# Mutating a minibinder against a Peptoniphilus hydrolase

The target is a HAD-IA family hydrolase from Peptoniphilus.

Target sequence: MDLIIFDLDGTLVDSMSYWRNLTIDFLGARNLKISTEVLHFLNTYNLKLSIGFLKDYYKLRESFDQLYSEFDNRIIDFYSNKVKLKDGALKILKYFKERGLKIVLGTSTNEEYARIPLEKFGLKKYVEDINTVENIGTTKNKAEFFHILCKKYGILEKSSYLVDDSFIALRSAKEAGLVTIGIYDENSKDTWEDIKRENPHSIKNLLDLKNI

Starting binder: DKYSDEDYERFMRIMYVLRSIVKEKIENGEEIDLDEILEEFKERAGMSEEEFEELKDFLKAAIRVFVKEFRKENQ

Predicted starting complex, target first:
Amino acid sequence: MDLIIFDLDGTLVDSMSYWRNLTIDFLGARNLKISTEVLHFLNTYNLKLSIGFLKDYYKLRESFDQLYSEFDNRIIDFYSNKVKLKDGALKILKYFKERGLKIVLGTSTNEEYARIPLEKFGLKKYVEDINTVENIGTTKNKAEFFHILCKKYGILEKSSYLVDDSFIALRSAKEAGLVTIGIYDENSKDTWEDIKRENPHSIKNLLDLKNI
Amino acid sequence: DKYSDEDYERFMRIMYVLRSIVKEKIENGEEIDLDEILEEFKERAGMSEEEFEELKDFLKAAIRVFVKEFRKENQ
Repeated sequence: MDLIIFDLDGTLVDSMSYWRNLTIDFLGARNLKISTEVLHFLNTYNLKLSIGFLKDYYKLRESFDQLYSEFDNRIIDFYSNKVKLKDGALKILKYFKERGLKIVLGTSTNEEYARIPLEKFGLKKYVEDINTVENIGTTKNKAEFFHILCKKYGILEKSSYLVDDSFIALRSAKEAGLVTIGIYDENSKDTWEDIKRENPHSIKNLLDLKNI
Repeated sequence: DKYSDEDYERFMRIMYVLRSIVKEKIENGEEIDLDEILEEFKERAGMSEEEFEELKDFLKAAIRVFVKEFRKENQ
């Protein structure tokens, strides 16, 4: 039995523009200026570090908990009401399930948010488990994350696959010995040439996975 | 795109230098002095006075976040 690990954001769901715009909309509602460095910080660090930074940098009077609740409510609303599947996501998950692959998520997104599109789009019948930084205890930026997943499911690294739009996650999975498939997302176009060069497979459409 | 690979690489180098200074201070049990950290950063990064003044408030907020992060890691 082979293991296939899917990323969620930018891979199964079309959500990366929303994550970018979340901060822009938040700051715009407060008439706060946005700089390149602020955007880079928010794209690099997790939500809690990012909120702490925003509160300090912009001298926001709301408490950390108030700011966190505002972002939390917006994220829940997005995943509940606005997010769309990437083209071919449902079909490719069904295709692999019918062929006896074990299908799981490996995501940097909190489990509570990741569960929403799985339920909304009926993906839970194909995706058997949600693996996050929080419940695994390490990041997708380390080979350790993928070793833990392979051990968890009792499947060898060489029989395990990662589908992801993140250059760093793909590199880490390759270091762990997984077969890596880079998928194009417009919001990761800066690394697309590196993804194509450093991974054995790269695709622009999820249904292209049938050819691998 | 305004956020080229060069811009992001520069950002990451700035963050690396800044985090390294904060990490050293926390690990050595030193008192955190923002002005001292900023002067040490300016020297290590080789940053012009003009660029430093433009980024100063950003750097201060980043230092405070990293101090909190490393204190939790060392508990």

Every structure and binding outcome here is a computed prediction, with no affinity measurement behind it.

## The surface around the target's Phe41 and Phe53

The first design changes the binder's Phe11 to Val, Ala61 to Ile and Arg64 to Lys. Phe11, in helix 1, rests on the target's His40, Phe41 and Thr44. In helix 3, Ala61 sits against the target's Phe53, Asp56 and Tyr57, while Arg64 forms a salt bridge with Asp56. The predicted effect is strongly negative, and no reliable pose emerges. Valine probably leaves the ring's space unfilled, and isoleucine may crowd a close approach.

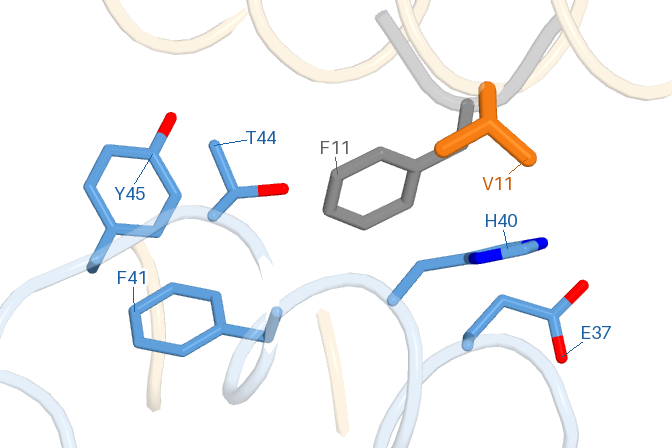
Overlay of Phe11 to Val near the target's His40, Phe41 and Thr44, with the old side chain gray, the new one orange and target residues blue. Dashes in these pictures mark polar contacts in a single prediction; the text follows the consensus of the predictions, so the two can differ.

Again from the starting binder, Leu55 goes to Phe, Ala62 to Tyr and Arg64 to Pro. Leu55 leans on the target's Glu37, Ala62 only grazes its Phe41 and Phe53, and Arg64 pairs with its Asp56. These mutations are predicted to diminish binding sharply, leaving the binder's placement uncertain. Proline cannot keep the salt bridge and tends to break helices, though either new ring could also interfere.

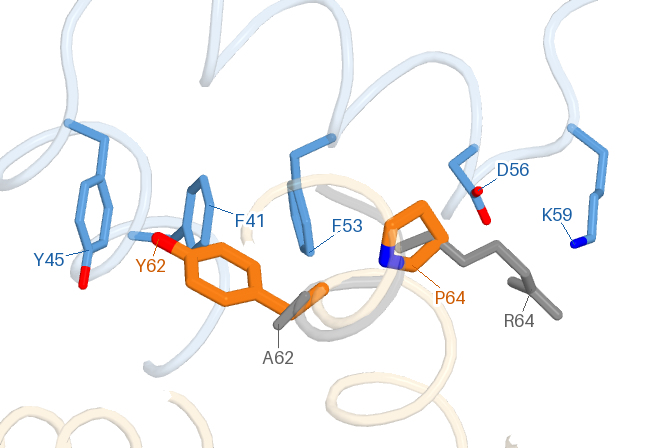
Overlay of Ala62 to Tyr and Arg64 to Pro by the target's Phe41, Phe53 and Asp56.

Next come Phe58 to Tyr and Ala61 to Val. The binder's Phe58 lies across the target's Glu37, Phe41 and Phe53, one helical turn from where Ala61 meets Phe53. Modest as the changes look, their predicted effect is heavily negative, with no dependable complex. A buried hydroxyl is costly without a partner, and branched valine may be too wide for alanine's place.

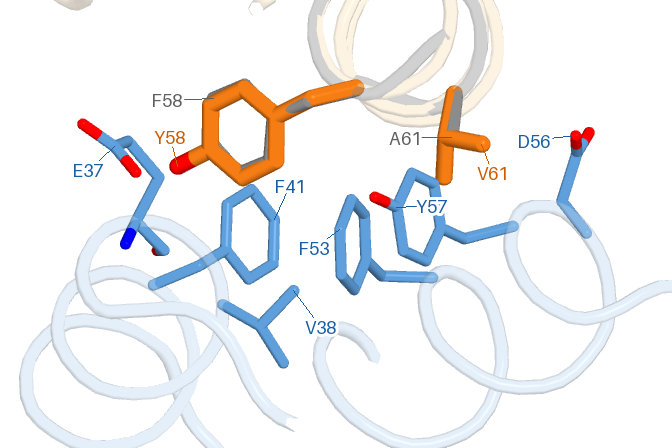
Overlay of Phe58 to Tyr and Ala61 to Val among the target's Glu37, Phe41, Phe53 and Tyr57.

Another design combines Asp1 to Ala, Phe11 to Tyr and Asp57 to Ser. The binder's Asp1 has no lasting contact, its Asp57 just brushes the target's Tyr57, and Phe11 covers the target's His40, Phe41 and Thr44. The combination is predicted to diminish binding greatly and yields no settled pose. Since the two aspartates touch so little, suspicion falls on the hydroxyl added at position 11.

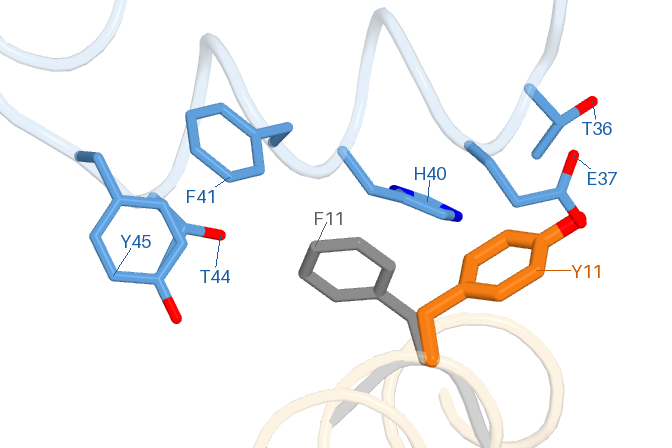
Overlay of Phe11 to Tyr beside the target's His40, Phe41 and Thr44.

Ala61 to Leu is then paired with Phe66 to Trp. Ala61 faces the target's Phe53, Asp56 and Tyr57, and Phe66 contacts its Phe41 and Tyr45. Here the predicted effect is severely negative, and the binder cannot be placed with confidence. Both replacements add bulk where the surfaces already meet, so they may push helix 3 away.

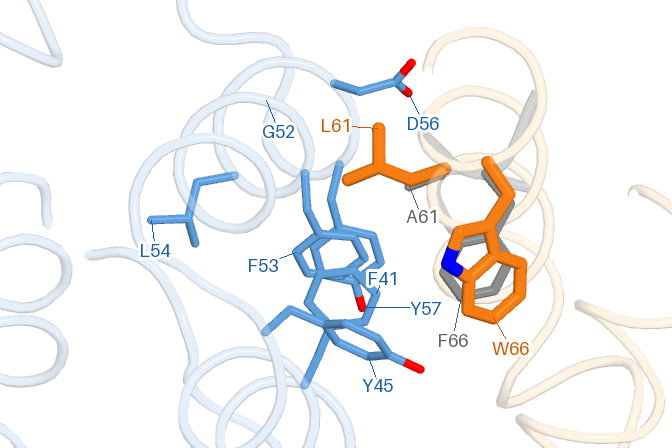
Overlay of Ala61 to Leu and Phe66 to Trp near the target's Phe41, Tyr45, Phe53 and Asp56.

Farther along helix 3, Val65 goes to Leu and Glu69 to Asp. Val65 nestles against the target's Leu49, Gly52 and Phe53, and Glu69 also touches Leu49. The pair is predicted to diminish binding by a wide margin, without a trustworthy pose. A glycine lets a neighboring helix come close, so leucine may reach too far, while aspartate is both shorter and less helix-friendly than glutamate.

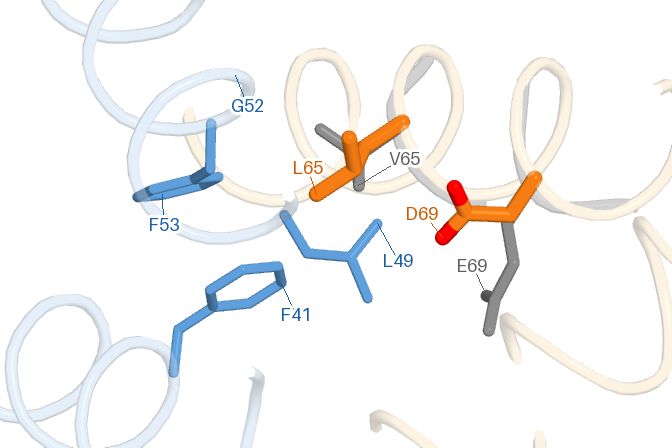
Overlay of Val65 to Leu and Glu69 to Asp against the target's Leu49, Gly52 and Phe53.

The following design carries Phe11 to Glu, Phe58 to Arg and Val65 to Pro. Both phenylalanines contact the target's Phe41, and Phe58 shares the target's Phe53 with Val65. The predicted effect is deeply negative, and no credible complex forms. Two charges on an aromatic surface and a proline within a helix are each plausible causes. The starting binder remains the best design so far.

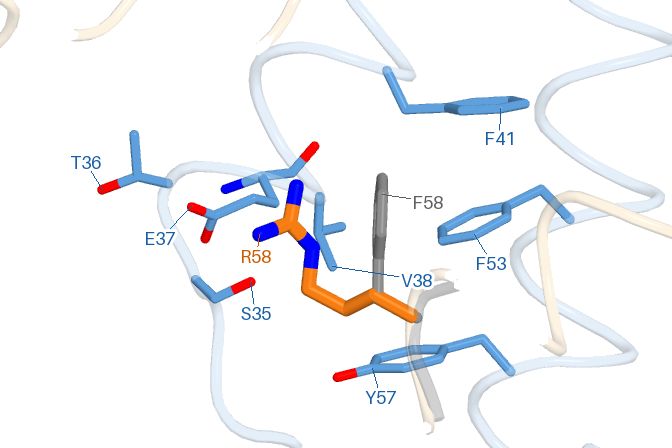
Overlay of Phe58 to Arg near the target's Glu37, Phe41 and Phe53.

## The edges of the interface and the middle of helix 3

Tyr16 to Asp in helix 1 comes with Lys72 to Glu near the end of helix 3. Neither original residue touches the target consistently. Together the mutations are predicted to boost binding, and this becomes the best design so far. Glu72 forms a salt bridge with the target's Lys48, and the binder's Arg19 now rests on the target's Tyr45, while Asp16 has no stable partner in this model. Swapping a like charge for an opposite one near Lys48 is the likeliest explanation, although the two mutations are not tested apart.

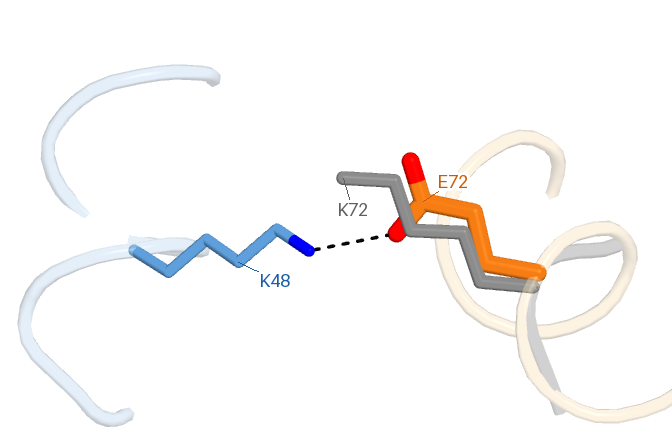
Overlay of Lys72 to Glu with the target's Lys48.

On that background, Leu55 goes to Phe, Asp57 to Ser and Ala61 to Gly. Leu55 contacts the target's Glu37, Asp57 skims its Tyr57, and Ala61 sits on its Phe53, Asp56 and Tyr57. The predicted effect is strongly negative. The binder adopts a different pose, with Phe55 on the target's Leu49, Ser57 hydrogen bonding to its Tyr45 and Gly61 scarcely reaching its Phe41. Glycine removes a packing methyl and loosens the helix, which may help unseat the original arrangement. The new contacts evidently do not compensate.

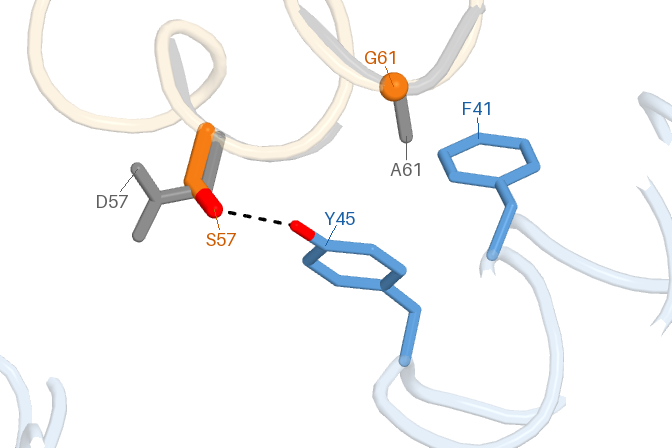
Overlay of Ala61 to Gly and Asp57 to Ser with the target's Phe41 and Tyr45.

Returning to the best design so far, the next changes are Asp57 to Asn, Ala61 to Val and Ala62 to Gly. Of these three, only Ala61 presses firmly on the target, at Phe53, Asp56 and Tyr57. The set is predicted to diminish binding drastically, and the pose becomes unreliable. Valine may again crowd position 61, and all three replacements favor a helix less than or about as little as the residues they replace.

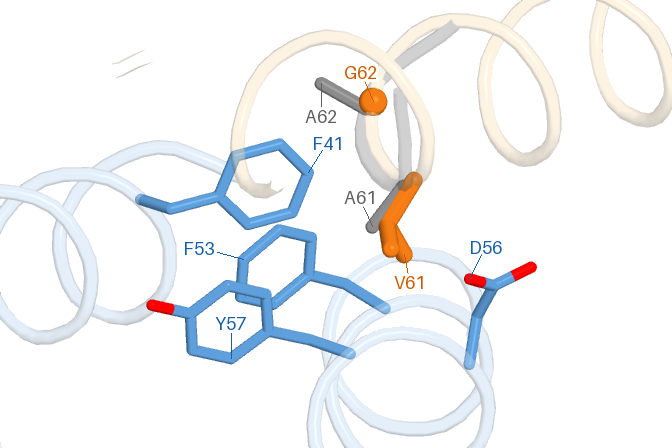
Overlay of Ala61 to Val and Ala62 to Gly by the target's Phe41, Phe53, Asp56 and Tyr57.

## The contact faces of helices 1 and 3

Glu9 to Leu, Met12 to Leu and Asp57 to Lys are tried together. In helix 1, Glu9 has no persistent contact and Met12 rests on the target's Thr44, while in helix 3 Asp57 hardly reaches the target's Tyr57. The predicted effect is positive, so all three are carried forward. Leu9 lies against the target's Ile168, and Leu12 reaches its Asn141. Lys57 runs along the target's Tyr57 and hydrogen bonds to its backbone, and the binder's Tyr3 picks up the target's His40. The gain probably reflects a wider interface around an untouched aromatic center, though no single mutation can be credited.

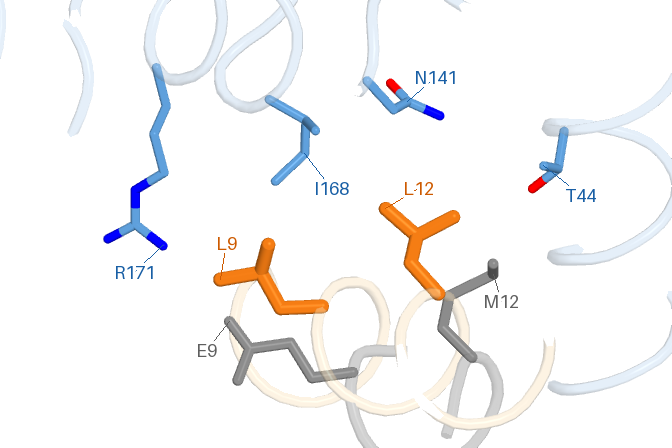
Met12 to Leu and Glu9 to Leu with the target's Thr44, Asn141, Ile168 and Arg171.

From there, Leu55 goes to Tyr and Ala61 to Met. Leu55 still leans on the target's Glu37, and Ala61 on its Phe53, Asp56 and Tyr57. This design is predicted to diminish binding substantially. Met61 keeps alanine's neighbors, but Tyr55 makes only glancing contact with Glu37. The binder's Arg64 also loses its salt bridge to the target's Asp56, and Val65 comes off the target's Gly52. Those losses suggest that a long side chain at 61 props the helix away from the surface.

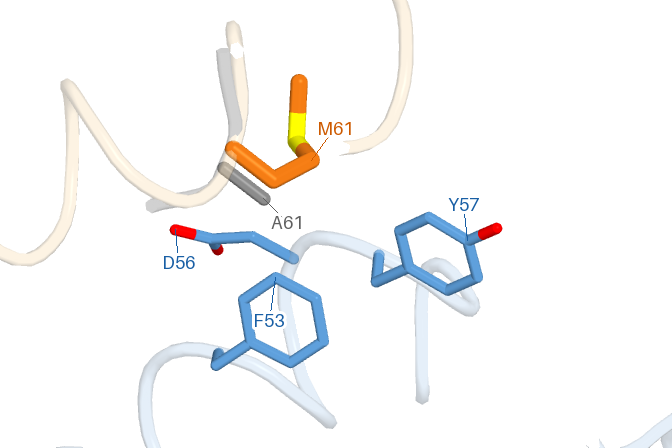
Ala61 to Met against the target's Phe53, Asp56 and Tyr57.

The best design so far next receives Asp7 to Glu, Ala62 to Lys and Phe66 to Trp. Asp7 lightly touches the target's His40, Ala62 sits just off its Phe41 and Phe53, and Phe66 meets its Phe41 and Tyr45. The predicted effect is very negative, with no convincing pose. Lysine would bring length and charge between aromatic rings, and tryptophan may again be too large.

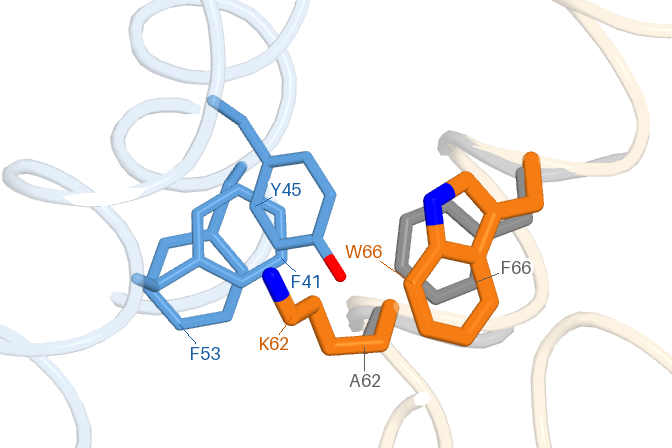
Overlay of Ala62 to Lys and Phe66 to Trp near the target's Phe41, Tyr45 and Phe53.

Another design makes Asp5 to Pro, Leu55 to Ser and Ala61 to Ser. In the best design so far, Asp5 touches the target's Phe167 and Thr191 and lies near its similarly charged Asp194. Leu55 contacts the target's Glu37, and Ala61 its Phe53, Asp56 and Tyr57. The mutations are predicted to boost binding and are kept. Pro5 stays on Phe167 without the repulsive charge, at the start of a helix where proline is usually tolerated. Ser55 hydrogen bonds to Glu37, and Ser61 retains alanine's contacts while adding a hydrogen bond to Asp56. Small hydroxyl side chains seem to suit these acidic neighbors, but the benefit cannot be divided among the three.

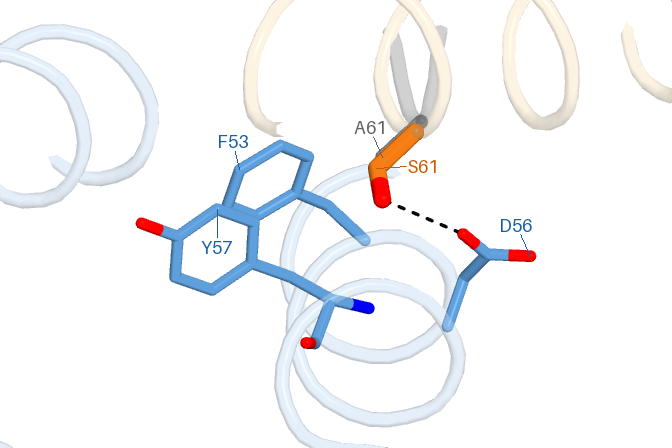
Ala61 to Ser beside the target's Phe53, Asp56 and Tyr57.

Building on this, Leu9 goes to Ile, Phe11 to Tyr and Phe58 to His. Leu9 now contacts the target's Ile168 and Arg171, Phe11 its His40 and Phe41, and Phe58 its Glu37, Phe41 and Phe53. The predicted effect is sharply negative, and the binder has no well-defined position. Both rings flanking Phe41 become more polar, which probably matters more than reshaping the leucine.

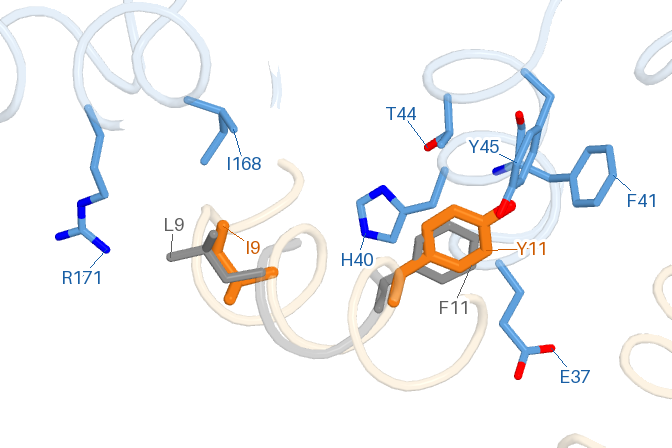
Overlay of Phe11 to Tyr and Leu9 to Ile near the target's His40, Phe41, Ile168 and Arg171.

## The whole interface

The best design overall carries Asp5 to Pro, Glu9 to Leu, Met12 to Leu, Tyr16 to Asp, Leu55 to Ser, Asp57 to Lys, Ala61 to Ser and Lys72 to Glu. It is predicted to bind far better than the starting binder, with a confidently modelled interface in which Asp16 now pairs with the target's Lys142.

Final binder: DKYSPEDYLRFLRIMDVLRSIVKEKIENGEEIDLDEILEEFKERAGMSEEEFEESKKFLKSAIRVFVKEFREENQ

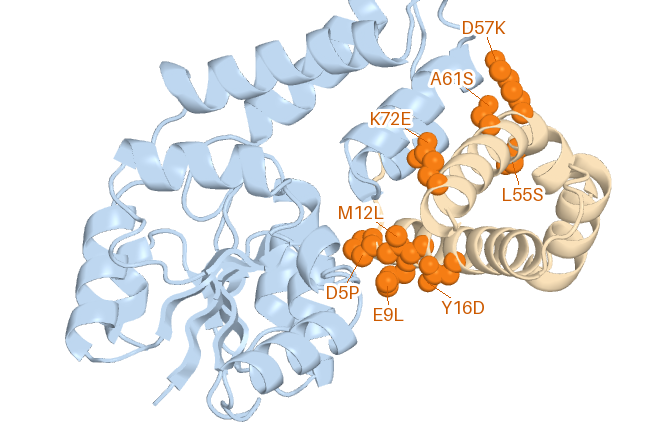
The final complex, with the target pale blue, the binder pale orange and side chains that differ from the start as orange spheres.

The predictions favor a hydrophobic center in which the binder's Phe11, Phe58 and Phe66 surround the target's Phe41, and Val65 fits against its Leu49, Gly52 and Phe53. Every design that alters these four fares much worse, although always alongside other mutations. Position 61 appears to need alanine or serine, and position 62 is best left as alanine.

Around that center, the models favor leucines at 9 and 12 facing the target's Ile168 and Asn141, serine at 55 for its Glu37, and lysine at 57 along its Tyr57. Charges should complement the target: Arg64 with its Asp56, Glu72 with its Lys48, Asp16 with its Lys142, and an uncharged residue at position 5. The changes to avoid are bulk at 55, 61 and 62, polar or charged replacements for the central rings, and proline or glycine in the middle of helix 3.